# Minibinder design against a Flavobacterium alpha-amylase domain-containing protein

Target sequence: SVFDFACYYKMNDAFDGNNLALLNDDMMWKRNPYKAVTFVTNHDTDEIYTKNLAYAYILTHEGYPTIFYRDYEEWLDKTKMNNLIWIHNQKATGTTSILYADNDEYVARRNGYNGNPGLVVYINNSTTWQERWVPTNWTNAQIKDFTGNSSWIPTTQGDKWVKIQCPPKGYTIWSINM

Starting binder: GISVLIPGKGNYSFLVTLDEDVERDIVIARIYRVPYDTGEQEEVDELEFPLEDYKSKNIKDVFEKIDKTVKKLQ

Structure prediction before any mutation:
Amino acid sequence: SVFDFACYYKMNDAFDGNNLALLNDDMMWKRNPYKAVTFVTNHDTDEIYTKNLAYAYILTHEGYPTIFYRDYEEWLDKTKMNNLIWIHNQKATGTTSILYADNDEYVARRNGYNGNPGLVVYINNSTTWQERWVPTNWTNAQIKDFTGNSSWIPTTQGDKWVKIQCPPKGYTIWSINM
Amino acid sequence: GISVLIPGKGNYSFLVTLDEDVERDIVIARIYRVPYDTGEQEEVDELEFPLEDYKSKNIKDVFEKIDKTVKKLQ
């Protein structure tokens, strides 16, 4: 295994510089997810919600995510972190499709595998609630946000598009409502 | 799987990998010492947990036992 420093530096630049389009760039986990150990450092950032977004990213994307124990114990909401780990373990499977990315917003899809429907993660680095139509792999299916940050329970259309939302400086993670 | 990174008392950290073994209904936690200067991982211990503890929304018991073990390895 090899630590994915490219991913680390891109996340820091994207969130600190408010340019989530940088998450489209080539990274170790995109080239070799079986060897990429992703991480969120305890780097000198004072914004706790930036770490939130970075953990939501690595726990939903390919690679082998690393949790710094000090972050878990001292800086992060443990209930939310336990839930992100659960989502990672239960739903973050299959290849990744990036659905949208700009300065403020990033949406990606884990395409699922072997009966597991995968997930859609929406990250919002802006100061307002955002919403967006996105393409999914799910036809006429009710989905929900497994983070609990959104109460929407939308149904994907026949063409697989659905509107989802995301709170300011936050994230939502959508999958089939089972 | 996931990893947990825990600072050491010296010029090293502990990297703990958590991998599922579905056939045995467990998760295997492998504890590596990783010196900051070389980055070369040396496995120094291994723990097993019920898979249920790892897959639940309450993974804190797993992390707590790992932390205790790592403290003894310092």

All structures and outcomes here came from computational prediction rather than laboratory measurement.

## The strand pairing and the second helix

Trial 1 combined Ser3Ala and Lys60Glu. Ser3, in the binder's first strand, lay against target Tyr64 and Thr66 and made backbone hydrogen bonds with Pro65 and Ile67. Lys60, in its second helix, grazed target Tyr72.

The pair was expected to enhance affinity, and both mutations entered the parent sequence. Ala3 kept all of serine's contacts, suggesting that the hydroxyl was unnecessary, while Glu60 settled against Tyr72. Either could have supplied the gain.

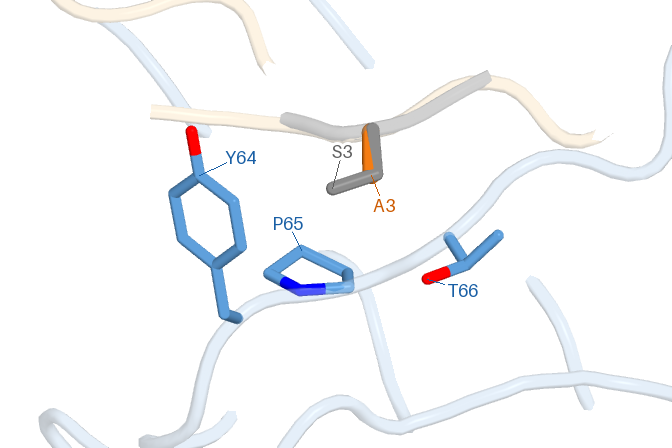
Ser3Ala beside target Tyr64, Pro65 and Thr66, with the old side chain gray, the new one orange and target residues blue. Each close-up shows one of several predicted models, with close polar atoms joined by dashes; the discussion ignores those that don't recur across predictions.

Trial 2 introduced Pro7Glu, Gln41Glu, Lys57Gly and Ile59Val. Pro7, in the first strand, rested on target Phe68, and loop residue Gln41 brushed target Ser1. Lys57, between the helices, hydrogen-bonded to target Asn83 and lay on Trp86. Ile59, in the second helix, touched target Ile85.

Predicted binding was stronger, and all four were carried forward. Glu7 formed a salt bridge with target Arg70, Val59 reached both Tyr72 and Ile85, and binder Glu60 shifted to target Lys78. Glu41 made no lasting contact and Gly57 only faint ones. The smaller side chains may have let the helix seat better, though no mutation was tested alone.

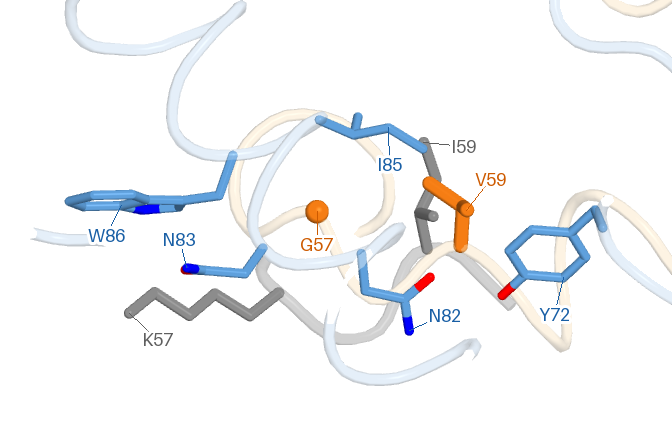
Ile59Val and Lys57Gly with target Tyr72, Asn82, Asn83, Ile85 and Trp86.

## Side chains along the first strand

Trial 3 made Leu5Tyr, Glu7Pro, Ser13Asp and Glu41Leu. Leu5 paired its backbone with target Ile67 and Tyr69, and its side chain met target Phe3 and Phe68. Glu7 held the Arg70 salt bridge, while Ser13 (second strand) and Glu41 had no stable partners.

The set was predicted to be neutral and was not adopted. Tyr5 reproduced leucine's contacts, and the other three new residues did not engage the target. The salt bridge therefore seemed dispensable, unless another mutation offset its loss.

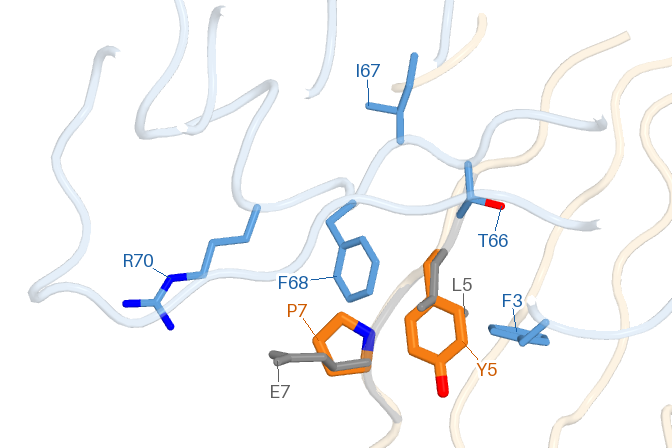
Leu5Tyr and Glu7Pro with target Phe3, Phe68 and Arg70.

Trial 4 tested Ala3Glu, Glu7Asp, Asn58Met and Phe63Tyr. Ala3 sat against target Tyr64 and Thr66, Glu7 paired with Arg70, and loop residue Asn58 grazed Asn82. Phe63, in the second helix, lay on target Tyr69 and Tyr72.

Predicted binding was far weaker, and the parent sequence stood. Asp7 kept the salt bridge, Tyr63 added target Ile85, and Met58 made no firm contact. Glu3 stayed paired, but binder Ile2, Thr17 and Leu18 lost contacts with target Tyr64. A long, charged side chain at position 3 may have crowded that tyrosine.

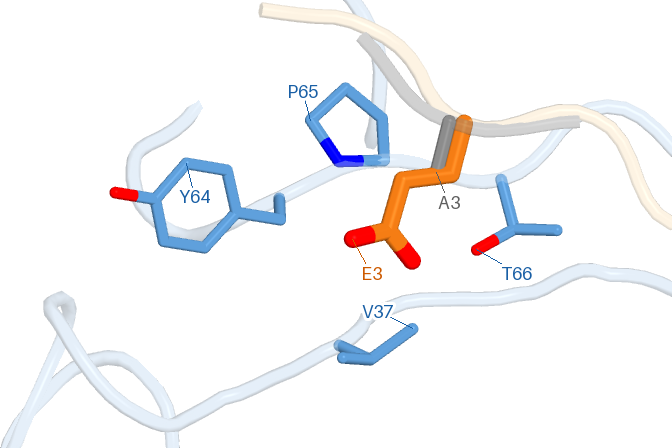
Ala3Glu with target Val37, Tyr64, Pro65 and Thr66.

Trial 5 brought together Leu5Phe, Glu7Ile, Glu41Gln and Gly57Lys. Leu5 touched target Phe3 and Phe68, Glu7 paired with Arg70, Glu41 was free, and Gly57 skimmed Asn82, Ile85 and Trp86.

These mutations were expected to reduce affinity and were dropped. Phe5 kept leucine's contacts, Ile7 lost the bridge, and Gln41 brushed target Ser1. Lys57 regained target Asn83 and Trp86, but binder Val59 left Tyr72 and Ile2 left Ile85. Since trial 3 had tolerated an aromatic residue at 5 and no bridge at 7, this repacking was a plausible cause.

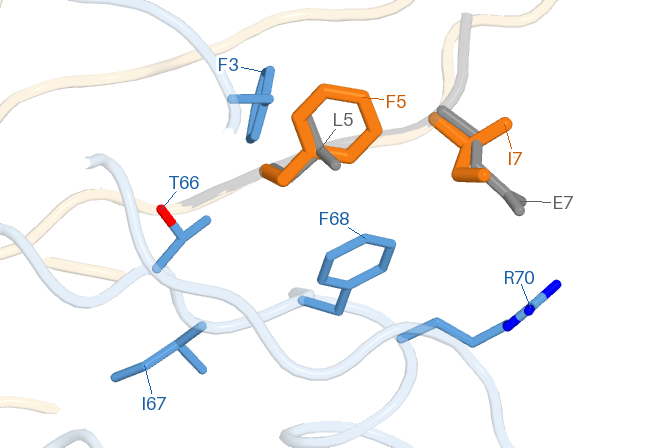
Leu5Phe and Glu7Ile with target Phe3, Phe68 and Arg70.

## The binder's N-terminus and helices

Trial 6 comprised Ile2Met, Asp19Lys, Lys55Pro and Glu64Lys. Ile2 touched target Ile85 and His88, and both its backbone and second-strand Asp19 hydrogen-bonded to target Tyr64. The backbone of Lys55, in the first helix, bonded to target Gln90. Binder Glu64, in the second helix, grazed target Tyr69.

The combination was predicted to be harmful and was not kept. Met2 added target Ile67, Lys19 lost Tyr64, and Lys64 stayed peripheral. Pro55 lay on target Trp86 and Asn89, while binder Tyr54 lost its hydrogen bonds to Asn89. Proline, which lacks a backbone NH, may have distorted the helix there.

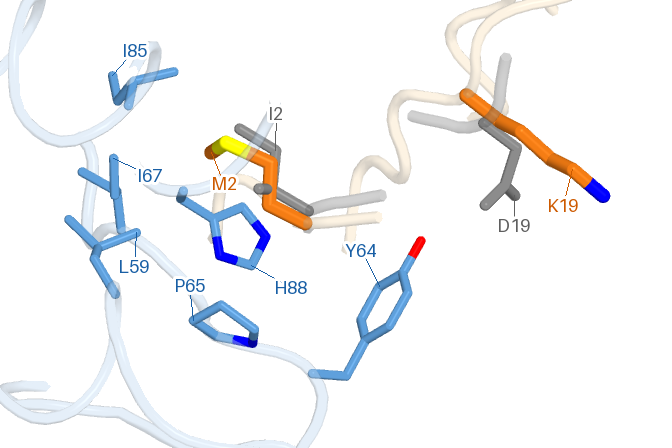
Ile2Met and Asp19Lys with target Tyr64, Ile67, Ile85 and His88.

Trial 7 paired Glu41Asp, at a loop position without a steady partner, with Lys55His, whose backbone bonded to target Gln90.

No change in affinity was expected, so the parent sequence remained. Asp41 gained a hydrogen bond to the backbone of target Ser1, to no evident benefit. His55 kept the Gln90 bond, probably because that bond did not need the lysine side chain.

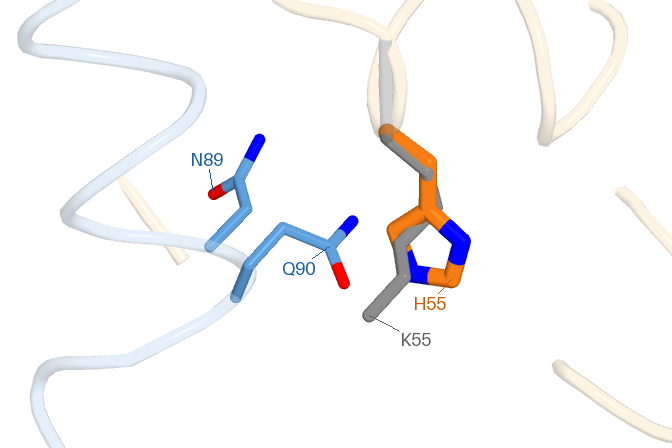
Lys55His with target Asn89 and Gln90.

Trial 8 made Leu18Met, Val59Tyr, Glu60Tyr and Phe63Val. The backbone of Leu18, in the second strand, bonded to target Tyr64. Val59 touched target Tyr72 and Ile85, Glu60 touched Lys78, and Phe63 lay on Tyr69 and Tyr72.

This set was predicted to be strongly deleterious and was discarded. Met18, Tyr60 and Val63 kept their predecessors' partners. Tyr59 left Tyr72 for target Asn82, Ile85, Trp86 and Asn89, and binder Tyr54 and Lys55 lost their backbone bonds to Asn89 and Gln90. The large ring may have displaced the helices, while valine at 63 offered the target tyrosines less surface.

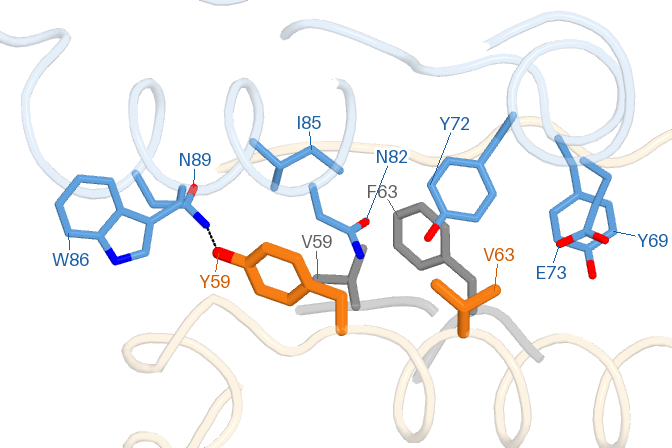
Val59Tyr and Phe63Val with target Tyr69, Tyr72, Ile85, Trp86 and Asn89.

## Around target Tyr69 and Tyr64

Trial 9 introduced Val4Lys in the first strand and Asp67Ala in the second helix. Both original residues rested on target Tyr69.

Predicted binding was weaker, and neither was retained. Lys4 still touched Tyr69 and added a salt bridge to target Glu73, but Ala67 made no lasting contact and binder Phe63 lost Tyr69. The new charge pair apparently could not replace packing around that ring.

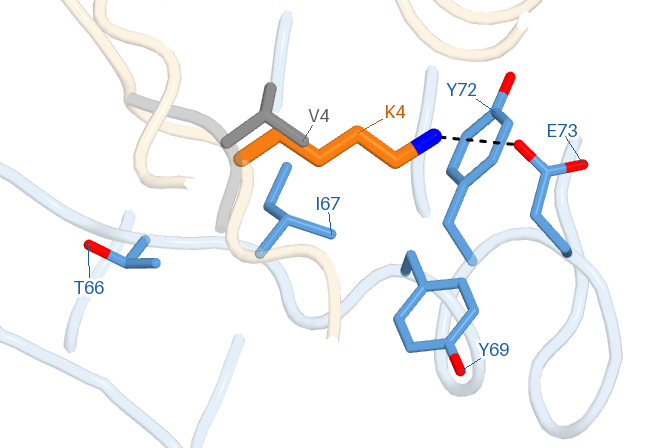
Val4Lys with target Tyr69, Tyr72 and Glu73.

Trial 10 combined Ala3Phe, Asp19Leu, Ser56Val and Glu60Phe. Ala3 lay against target Tyr64 and Thr66, and Asp19 hydrogen-bonded to Tyr64. Ser56, in the first helix, grazed target Trp86, and Glu60 touched Lys78.

The four were expected to reduce affinity and were set aside. Phe3 reached target Val37 and Leu19 lay on Tyr64, while Val56 and Phe60 made only glancing contacts. As with Glu3, binder Ile2, Thr17 and Leu18 lost Tyr64, again suggesting crowding.

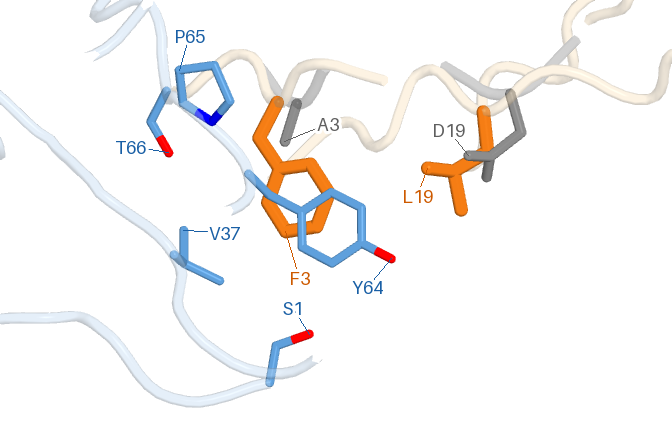
Ala3Phe and Asp19Leu with target Val37, Tyr64 and Thr66.

Trial 11 made Val59Ala and Phe63Met. Both original residues touched target Tyr72, with Val59 also on Ile85 and Phe63 on Tyr69.

The pair was predicted to be deleterious, leaving the parent sequence unchanged. Met63 kept both tyrosines, but Ala59 reached only Ile85, and binder Glu60 lost target Lys78. Alanine was probably too short to span the site, and methionine may have packed less well than a flat ring.

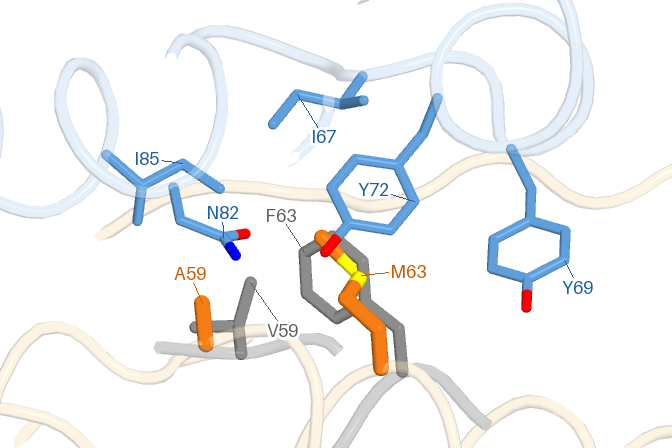
Phe63Met and Val59Ala with target Tyr69, Tyr72 and Ile85.

Trial 12 tested Ala3Phe, Gly39Arg, Glu41Lys and Val59Ile. Ala3 adjoined target Tyr64 and Thr66, loop residue Gly39 brushed Ser1, Glu41 was free, and Val59 spanned Tyr72 and Ile85.

Affinity was expected to fall, and the set was not adopted. Arg39 formed a salt bridge with target Asp44, while Lys41 stayed free. Phe3 again reached target Val37 as binder Ile2 and Thr17 lost Tyr64, and Ile59 exchanged Tyr72 for Asn82. Extra bulk at either 3 or 59 could have been responsible.

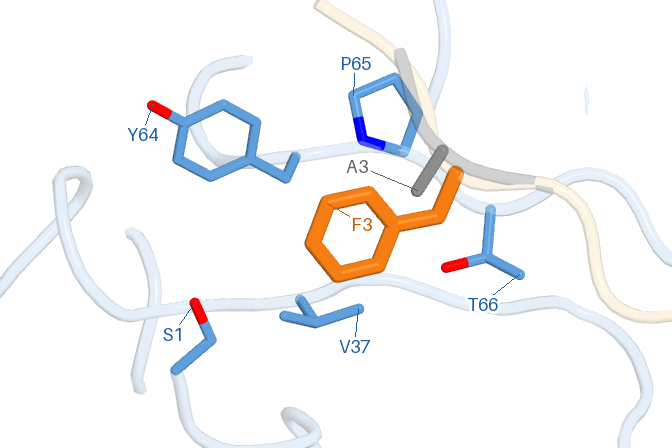
Ala3Phe with target Val37, Tyr64, Pro65 and Thr66.

Trial 13 comprised Gly1Met, Asp19Lys, Tyr32His and Lys55Leu. The backbones of Gly1 and Lys55 bonded to target His88 and Gln90, respectively. Asp19 bonded to target Tyr64, and Tyr32, in the third strand, had no stable partner.

The mutations were predicted to be harmless but brought no gain and were not kept. Met1 and Leu55 preserved their backbone bonds, and His32 stayed free. Binder positions 2, 18 and 19 lost their hydrogen bonds to Tyr64, while Met1 now lay against it. Either that packing compensated, or those bonds alone did not explain the earlier outcomes.

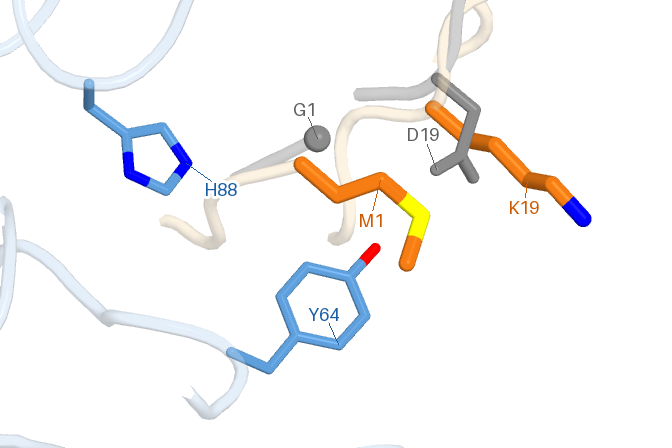
Gly1Met and Asp19Lys with target Tyr64 and His88.

## The target helix carrying Ile85 and Asn89

Trial 14 paired Tyr54Met with Val59Phe. Tyr54, in the first helix, lay on target Asn89 and hydrogen-bonded to it through both backbone and side chain. Val59 touched target Tyr72 and Ile85.

Predicted binding was weaker, so the parent sequence stayed. Met54 only grazed Asn89, and Phe59, like Tyr59, left Tyr72 for target Asn82, Ile85 and Trp86. The missing hydrogen bonds and the oversized ring were both plausible causes.

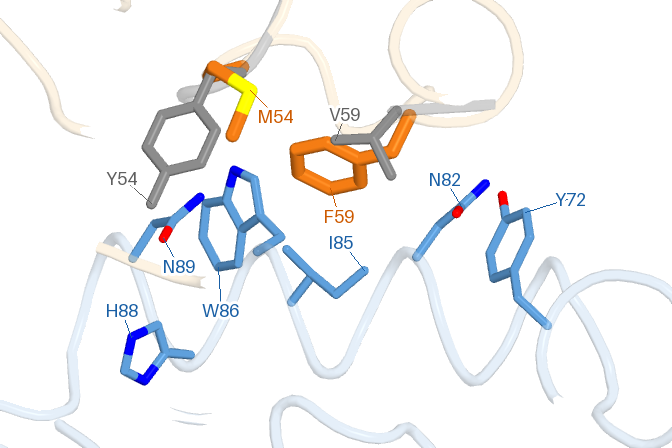
Val59Phe and Tyr54Met with target Tyr72, Ile85, Trp86 and Asn89.

Trial 15 made Leu18Ile, Glu41Arg, Tyr54Val and Val59Leu. Leu18 bonded to target Tyr64 through its backbone, Glu41 was free, Tyr54 held Asn89, and Val59 spanned Tyr72 and Ile85.

The set was predicted to be harmful and was dropped. Ile18 only skimmed Tyr64, Arg41 found no partner, and Val54 lost the Asn89 bonds. Leu59 traded Tyr72 for Asn82, and binder Phe63 slipped off target Tyr69. As in trial 14, changes at 54 and 59 may have unseated the helices.

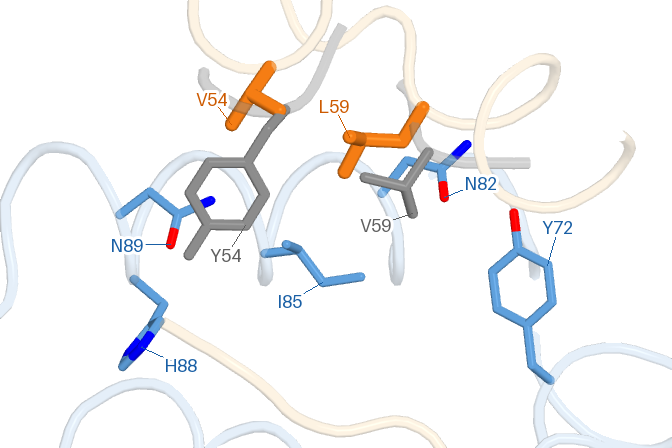
Val59Leu and Tyr54Val with target Tyr72, Asn82, Ile85 and Asn89.

## The whole interface

The best design came from trial 2 and carried Ser3Ala, Pro7Glu, Gln41Glu, Lys57Gly, Ile59Val and Lys60Glu. Its interface was confidently modelled, and its predicted binding was stronger than the starting binder's.

Final sequence: GIAVLIEGKGNYSFLVTLDEDVERDIVIARIYRVPYDTGEEEEVDELEFPLEDYKSGNVEDVFEKIDKTVKKLQ

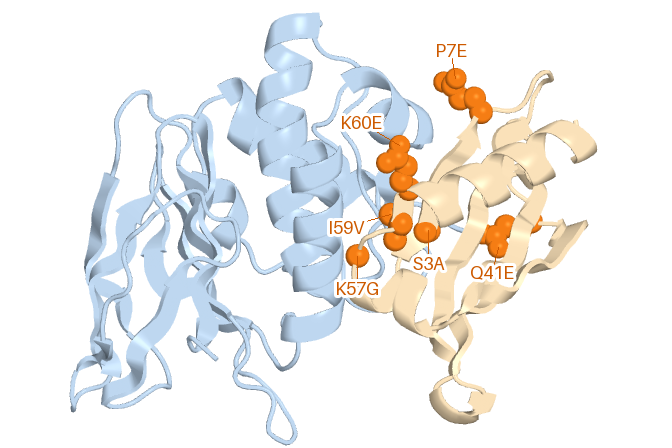
The final complex, with the target pale blue, the binder pale orange and side chains that differ from the start as orange spheres.

The predictions favored a binder strand paired through positions 3 and 5 with the backbone of target Pro65, Ile67 and Tyr69. Position 3 suited a small residue such as alanine, while position 5 accepted leucine or tyrosine against target Phe3 and Phe68. Binder Val4, Ile6, Phe63 and Asp67 surrounded target Tyr69. In the helices, the favored arrangement had valine at 59, the only residue tried there that spanned target Tyr72 and Ile85, alongside Gly57, Glu60 and a tyrosine at 54 hydrogen-bonded to target Asn89.

Because mutations came in groups, these preferences remained inferences. The predictions argued against large side chains at binder position 3, anything larger or smaller than valine at 59, proline at 55, and loss of Tyr54 or Phe63. Position 41 tolerated varied residues, and extra salt bridges at the rim did not rescue designs that disturbed the central packing.